The target is the Carrier domain-containing protein from Streptosporangiales.

Target sequence: MSADAGVAIDLNGIHHWLRAQVGSYVMRAPEEIDPLVPVAQYGMDSVYSLSLCGDIEAEYGLEIEPTLVWEHPTVAAMADHIRGRLSTA

Starting nanobody, numbered sequentially along the chain: QVQLQESGGGLVQAGGSLRLSCAASGSTFTFESMGWYRQAPGKEREFVAAIIRSGTTYYRDSVKGRFTISRDNAKNTVYLQMNSLKPEDTAVYYCAAAYITSSSEVYYWGQGTQVTVSS

Predicted structure:
Amino acid sequence: MSADAGVAIDLNGIHHWLRAQVGSYVMRAPEEIDPLVPVAQYGMDSVYSLSLCGDIEAEYGLEIEPTLVWEHPTVAAMADHIRGRLSTA
Amino acid sequence: QVQLQESGGGLVQAGGSLRLSCAASGSTFTFESMGWYRQAPGKEREFVAAIIRSGTTYYRDSVKGRFTISRDNAKNTVYLQMNSLKPEDTAVYYCAAAYITSSSEVYYWGQGTQVTVSS
């Protein structure tokens, strides 16, 4: 049913893509972006966060709230949000 | 095969305290980061707290000052001390852990433990 229920979760497309996008804004490689750490700790500011929302909309065809990063401050939280949005689309 | 097992959930009156634990089994490595997420009925899973190997901690604003995350690296175990609990803290609490390498990232979710705060 789901890899979320105590089963190992390998990198997936959404997760890896988000780390790469955050990394590009803060000038870090994707592997330097810990998915459980708030992205603001790496220097993501409000301007970069709004740009990321636009990137997500373009990549996944979703309408993304400008508050995304405030409500879901980690790559893991954002990936879960995007996954949920795609499963209802 | 790594498995995360949460414990310590339950029913508590508002203002009360609970301590959650999450132990990882089957791991041959120490996780770079561990954390807690929660999901209330009808809502999305949300970030609560995280702690990295060095001991640096991060919290959701609404729990700062009330919740404390800690870890025991030797046991691959993370804890969440929850004080001054409120009805809005009611949720299933999920443990998460991440191991990061130069080539990939692997992370795990636990099965969840119910926390219910009654007024």
């Amino acid at each position: 049913m789901s890899a979320d229920a105590g089963v190992a979760i390998d990198l997936n497309g959404i997760h890896h893509w988000l780390r790469a996008q955050v990394g590009s804004y803060v000038m870090r490689a994707p592997e330097e972006i810990d998915p459980l750490v708030p992205v603001a700790q790496y220097g993501m500011d409000s301007v970069y966060s709004l740009s990321l929302c636009g990137d997500i909309e373009a990549e996944y065809g979703l309408e993304i709230e400008p508050t995304l990063v405030w409500e879901h401050p980690t790559v893991a939280a954002m990936a879960d949000h995007i996954r949920g949005r795609l499963s209802t689309a | 095969q790594v498995q995360l097992q949460e414990s310590g959930g339950g029913l508590v009156q508002a203002g009360g305290s609970l301590r959650l634990s999450c132990a990882a089994s089957g791991s041959t490595f120490t996780f770079e980061s561990m954390g807690w997420y929660r999901q209330a009925p009808g809502k999305e899973r949300e970030f609560v707290a995280a702690i990295i190997r060095s001991g640096t901690t991060y919290y959701r604003d609404s729990v700062k000052g009330r919740f404390t995350i800690s870890r025991d690296n030797a046991k691959n175990t993370v804890y969440l001390q929850m004080n001054s609990l409120k009805p809005e803290d009611t949720a299933v609490y999920y443990c998460a852990a991440a191991y990061i390498t130069s080539s990939s990232e692997v992370y795990y979710w636990g099965q969840g433990t119910q926390v219910t705060v009654s007024s």

All structures and binding outcomes here are predictions from computed models, not measurements.

Problem: Does S to R at position 102 weaken or strengthen the binder's grip on the target?

Solution: Neither; the predicted grip is essentially unchanged. Both side chains only graze target E31, and a contact gained elsewhere, between binder E44 and target H72, brings no clear benefit. The starting design remains the template, the best so far, on which each variant is built.

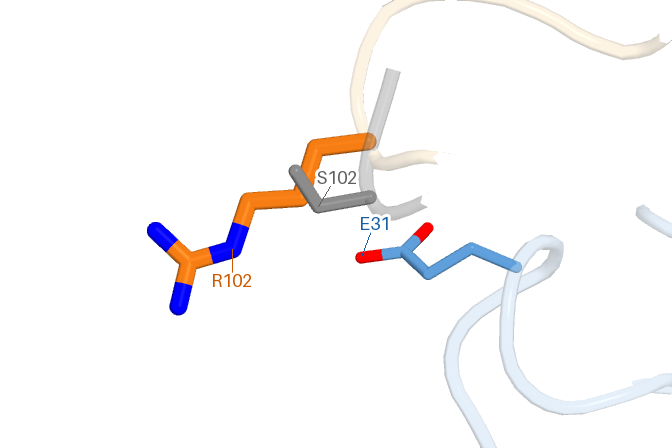
S to R at position 102 near target E31, with the old side chain gray, the new one orange and target residues blue. Here and below, any dashes link polar atoms that lie close in one sampled model; the discussion ignores those that don't recur across predictions.

Problem: Is the variant with Y to R at position 107 going to bind the target worse?

Solution: Yes, it is predicted to bind worse, so the template stands. Binder Y107 rests against target H15, whereas the arginine variant cannot be placed reliably. A charged group may be a poor replacement for the ring's nonpolar surface.

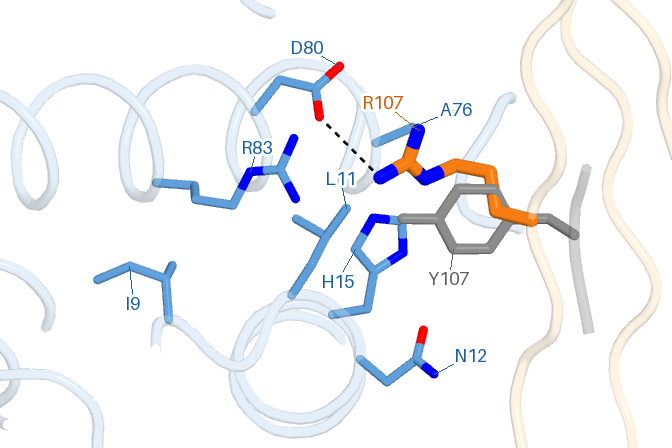
Y to R at position 107, with target residues including H15, D80 and R83.

Problem: Would Y to L at position 107 be worth keeping?

Solution: Yes, predicted binding improves greatly, and this variant becomes the template. Where tyrosine lies against target H15, leucine meets target L36, and binder R45 gains a salt bridge to target D80. The smaller hydrophobic side chain probably fits L36 well and may let the neighbouring framework settle closer.

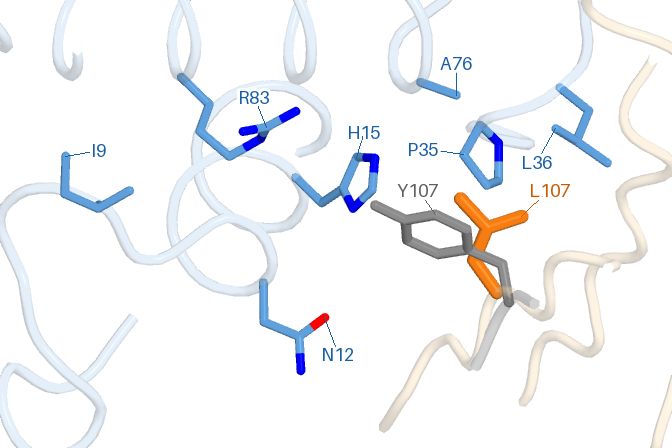
Y to L at position 107, with target residues including H15, P35 and L36.

Problem: How should the variant with S to N at position 33 rank against the template?

Solution: Far below it in predicted binding. Binder S33 hydrogen-bonds to target D34 and nestles against L36; with asparagine, no dependable binding arrangement emerges. Asparagine can also form hydrogen bonds, so its size or geometry is the likelier difficulty.

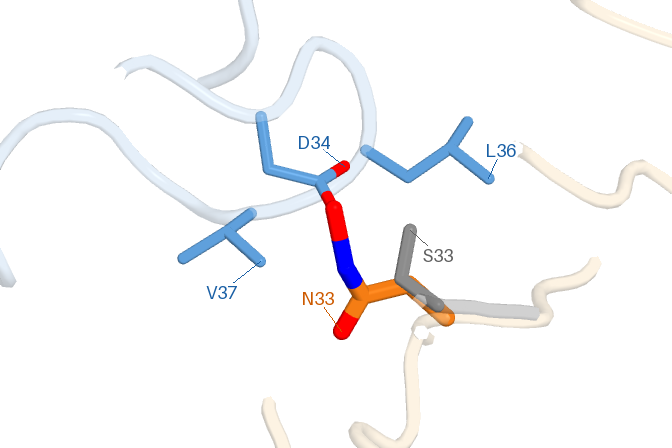
S to N at position 33 beside target D34, L36 and V37.

Problem: Do S to Y at position 33 and A to W at position 98 together weaken or strengthen the grip?

Solution: They greatly weaken the predicted grip. In the template, binder S33 engages target D34 and L36, while binder A98 sits against target P35 and L36. The variant's placement is uncertain. Large rings plausibly crowd this loop, though the effects of the two substitutions cannot be separated.

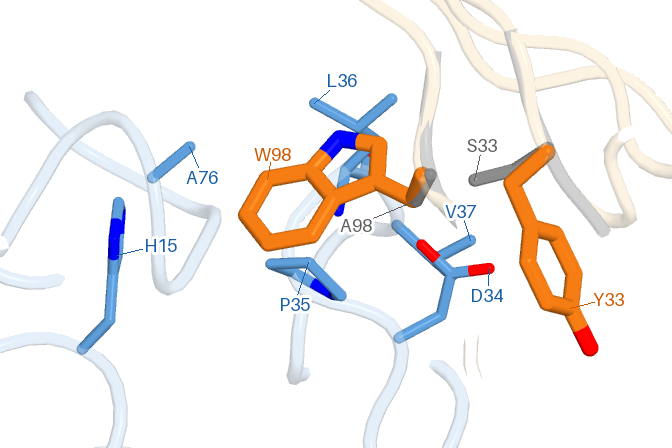
S to Y at position 33 and A to W at position 98, overlaid on the template's pose near target D34, P35 and L36.

Problem: Will the variant with E to L at position 105 bind worse?

Solution: No, it is predicted to bind better and becomes the template, retaining L107. Binder E105 touches target R19 and P35 and forms a salt bridge with R19. Leucine gives up the bridge, keeps both neighbours and adds target H15. Nonpolar packing seems worth more here than the charge pair, perhaps because water competes for charged groups.

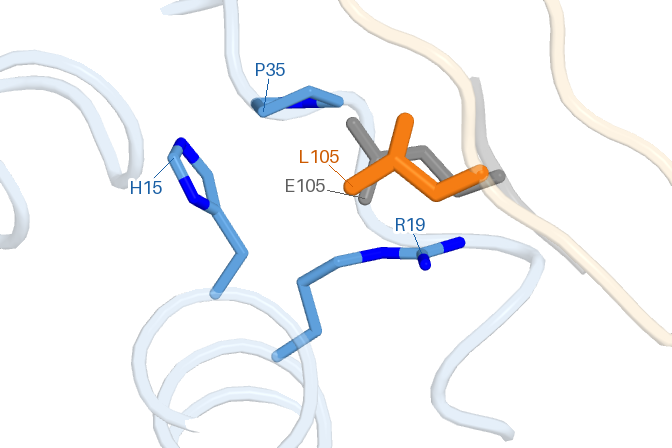
E to L at position 105 among target H15, R19 and P35.

Problem: If L to Y at position 105 is adopted, is it worth keeping?

Solution: Not especially; predicted binding barely changes, and leucine stays. Tyrosine keeps target R19 and P35 and trades H15 for I33 and D34, while binder I100 loses touch with target D34. The gains and losses appear to cancel.

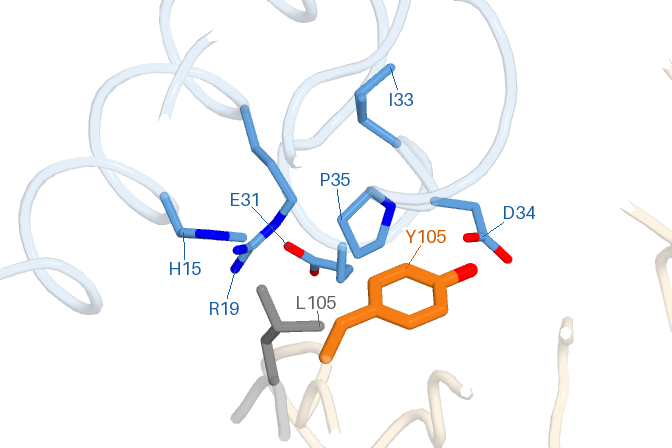
L to Y at position 105, with target residues including R19, I33, D34 and P35.

Problem: Where does the variant with Y to K at position 58 and L to Y at position 107 rank?

Solution: Far below the template in predicted binding, and it docks differently. Binder Y58 lies on target V37, P38 and Q41; lysine meets target V37 and Y42 and hydrogen-bonds to the Q41 backbone, but approaches the likewise positive R28. Binder position 107 keeps target L36, exchanges H15 for I9 and forms a backbone hydrogen bond with target V7. Charge repulsion and the loss of the favorable leucine may both contribute.

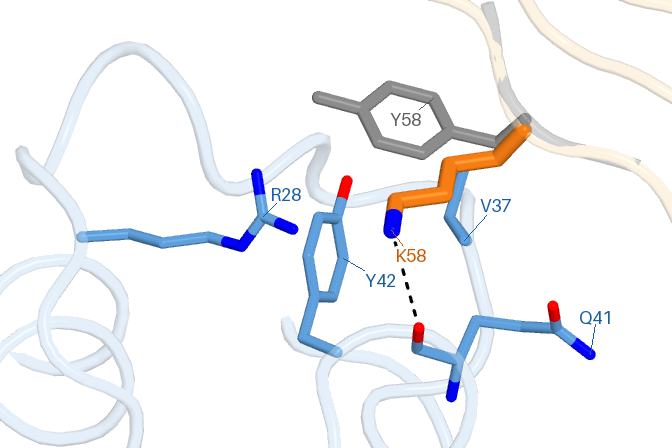
Y to K at position 58 near target R28, V37, Q41 and Y42, with the old binder overlaid on the new pose.

Problem: Do S to V at position 33 and A to V at position 97 loosen or tighten the grip?

Solution: They loosen the modelled grip sharply, leaving no trustworthy pose. Valine lacks the hydroxyl that binder S33 offers target D34, while binder A97 only skims target L36. The lost hydrogen bond is a plausible cause, but either substitution could matter.

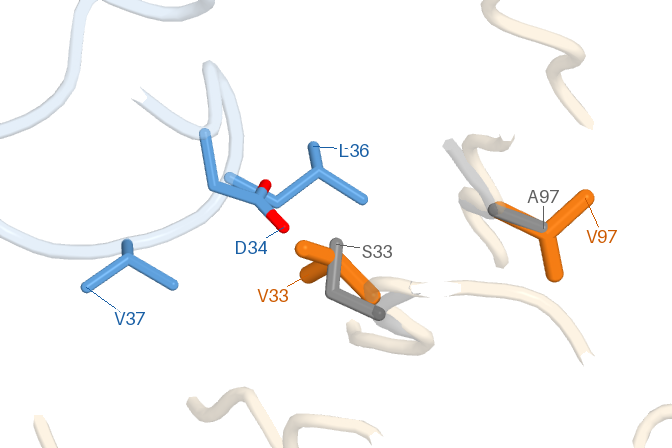
S to V at position 33 and A to V at position 97, overlaid on the template's pose near target D34, L36 and V37.

Problem: Is the variant with Y to I at position 58 and A to V at position 96 going to bind worse?

Solution: Yes, far worse by prediction. In the template, binder Y58 covers target V37, P38 and Q41, and binder A96 abuts target L36. The variant finds no convincing placement. Valine might crowd L36, but its effect is entangled with that of replacing the ring.

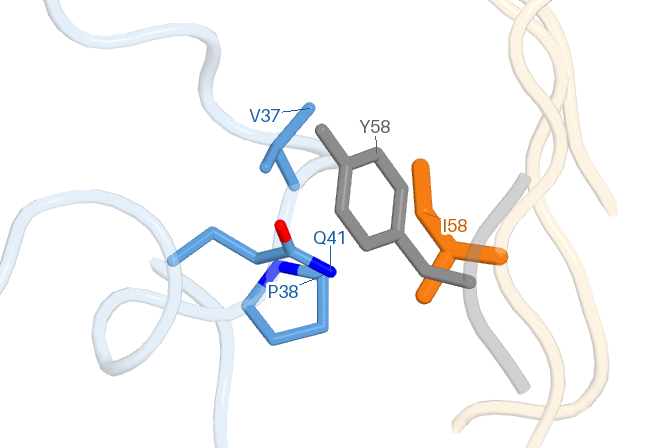
Y to I at position 58 beside target V37, P38 and Q41.

Problem: Would A to R at position 97 be worth keeping?

Solution: No, predicted binding declines steeply. Alanine and arginine both make only glancing contact with target L36, so the contacts do not explain the loss.

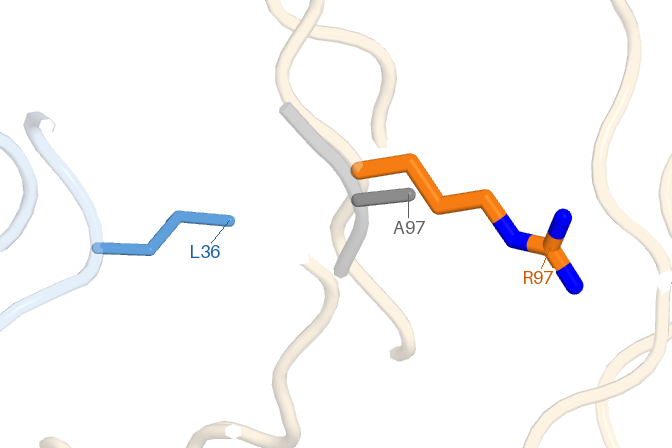
A to R at position 97 near target L36.

Problem: How should the variant with S to D at position 33 and L to I at position 105 rank?

Solution: Far below the template in computed binding, with its pose unresolved. Aspartate would put a negative charge where binder S33 bonds to the negative target D34. Isoleucine changes the shape that binder L105 presents to target H15, R19 and P35. Repulsion is a reasonable suspect, though neither substitution is tested alone.

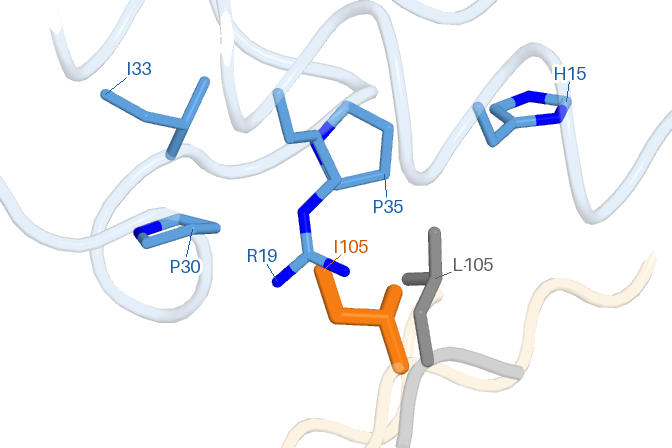
L to I at position 105, overlaid on the template's pose near target H15, R19 and P35.

Problem: Does I to L at position 52 weaken or strengthen the grip?

Solution: It weakens the predicted grip. Isoleucine brushes target V37, and leucine brushes both D34 and V37, which explains little. Elsewhere, binder R45 comes close to target R83, so repulsion between positive charges may play a part.

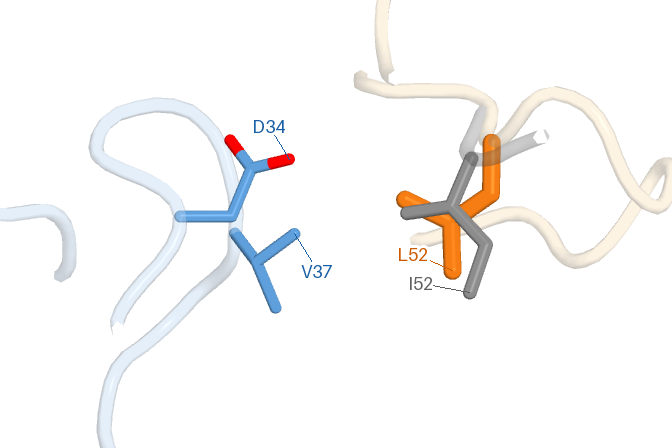
I to L at position 52 near target D34 and V37.

Problem: Will the variant with S to R at position 33 bind worse?

Solution: Yes, it is expected to bind far worse. Serine's contacts with target D34 and L36 give way to an uncertain pose. Although arginine could in principle pair with D34, there is probably too little room for so long a side chain.

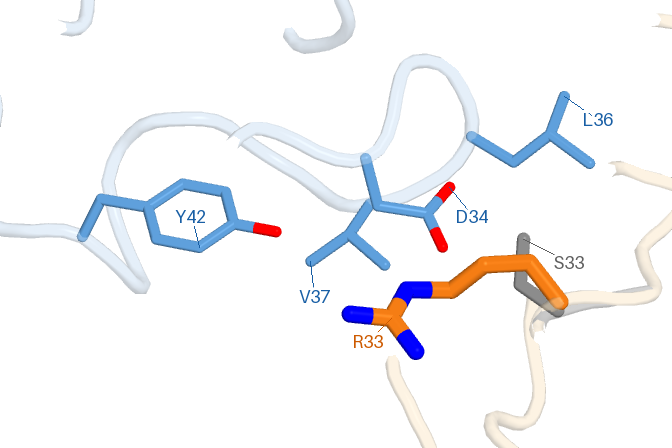
S to R at position 33, overlaid on the template's pose near target D34, L36, V37 and Y42.

Problem: Is A to V at position 50 worth adopting?

Solution: Not especially; predicted binding is about the same, and alanine stays. Alanine scarcely reaches target L36, whereas valine rests against L36 and V37. There seems to be room for a slightly larger nonpolar group, but little reward for filling it.

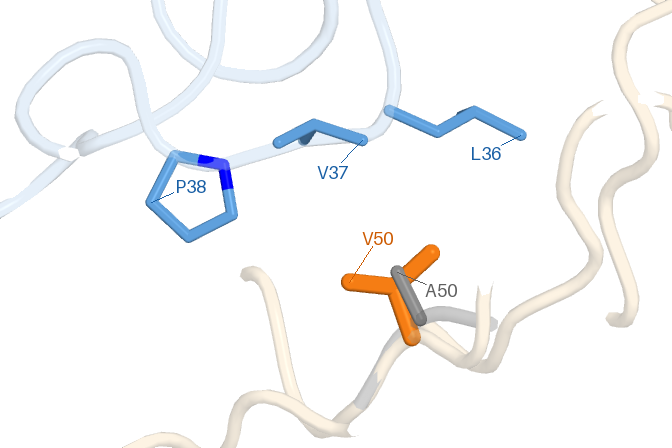
A to V at position 50 beside target L36, V37 and P38.

Problem: Where does the variant with A to H at position 97 rank against the template?

Solution: Below it in predicted binding. Histidine, like alanine, hardly meets target L36, so the contacts offer no explanation. Together with the arginine result, this suggests that bulk here may disturb the base of the binder's CDR3 loop.

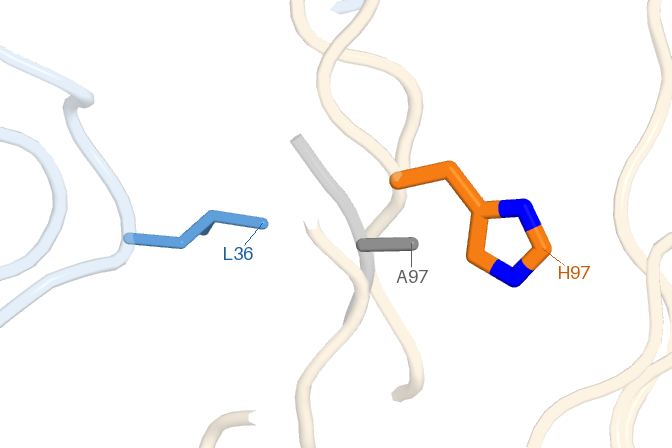
A to H at position 97 near target L36.

Problem: Do T to A at position 57 and Y to P at position 58 weaken or strengthen the grip?

Solution: They strengthen the predicted grip, and both enter the template. Binder position 57 has no lasting target contact before or after. Proline keeps target P38 but gives up tyrosine's contacts with V37 and Q41. Elsewhere, binder Y37 gains a hydrogen bond to the target L36 backbone, binder L107 reaches target P35, and binder W109 meets target L36. The binder may sit more snugly on this loop, but neither substitution can be credited alone.

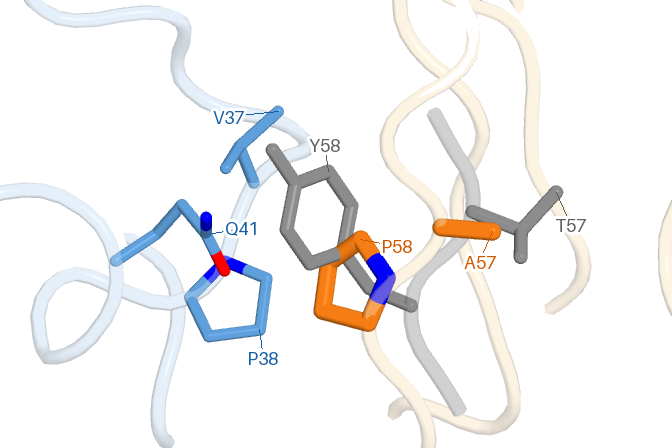
T to A at position 57 and Y to P at position 58, with target V37, P38 and Q41.

Problem: Is the variant with T to I at position 30 going to bind worse?

Solution: No, it is predicted to bind about equally, and the template stands. Neither side chain touches the target consistently, which probably explains the indifference.

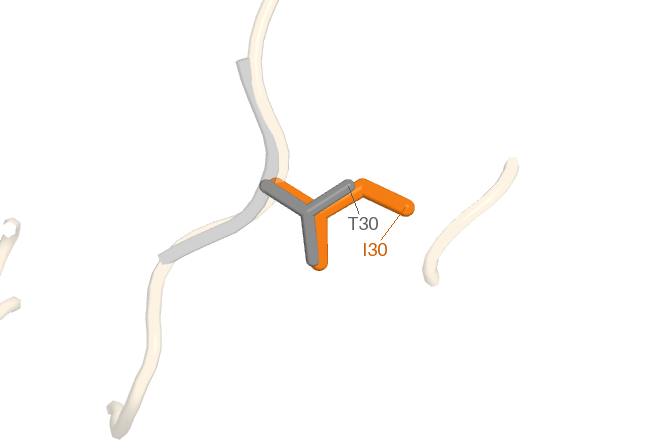
T to I at position 30, with no target residue close enough to draw.

Problem: Would A to K at position 50 be worth keeping?

Solution: No, predicted binding falls sharply. Alanine sits at the fringe of target L36, while the lysine variant has no reliable pose. Since valine is tolerated, lysine's length or charge probably suits this nonpolar spot poorly.

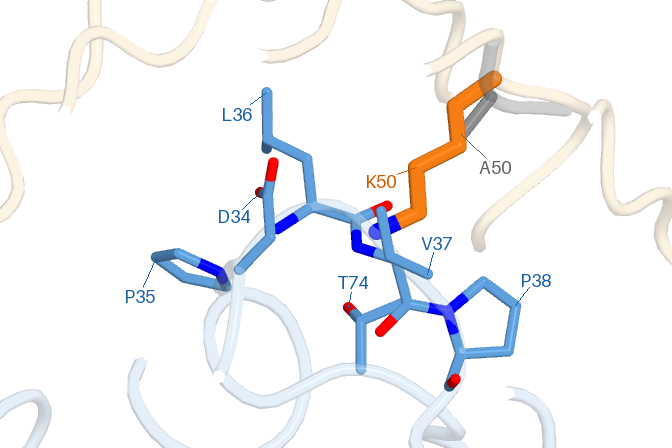
A to K at position 50, overlaid on the template's pose near target L36, V37 and P38.

The best design overall carries T to A at position 57, Y to P at position 58, E to L at position 105 and Y to L at position 107. It is predicted to bind far better than the start, and its interface is modelled with confidence.

Final sequence: QVQLQESGGGLVQAGGSLRLSCAASGSTFTFESMGWYRQAPGKEREFVAAIIRSGTAPYRDSVKGRFTISRDNAKNTVYLQMNSLKPEDTAVYYCAAAYITSSSLVLYWGQGTQVTVSS

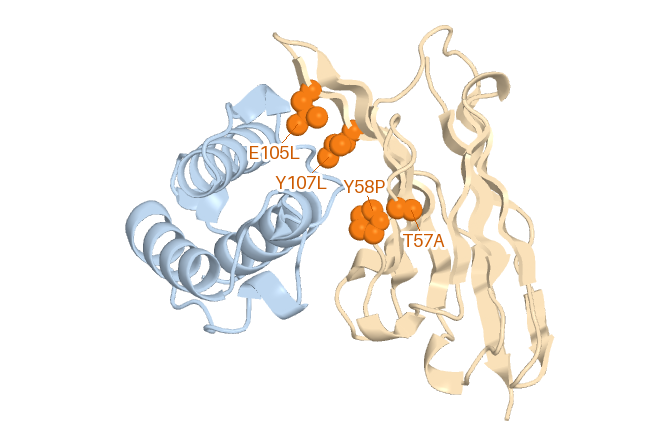
The whole final complex, with the target pale blue, the binder pale orange and side chains that differ from the start as orange spheres.

What, then, does this target want? The predictions favor a close, largely nonpolar fit around its loop from D34 to P38. Target L36 is central, surrounded by binder Y37, A96, A98, L107 and W109. Leucine is the preferred residue of those tried at binder position 107, and leucine or tyrosine serves at 105, against target R19 and P35. Binder F47 and P58 cover target P38, with the proline favored in combination with A57. Polar links complete the modelled interface: binder S33, Y37, E44 and R45 pair with target D34, T74, H81 and D80, respectively.

The predictions also favor keeping the binder's small serine at 33, alanine at 97 and isoleucine at 52, and avoiding long, positively charged side chains at 50 and 107. Alanine is the safer choice at 96 and 98, although larger residues there are tested only alongside other substitutions.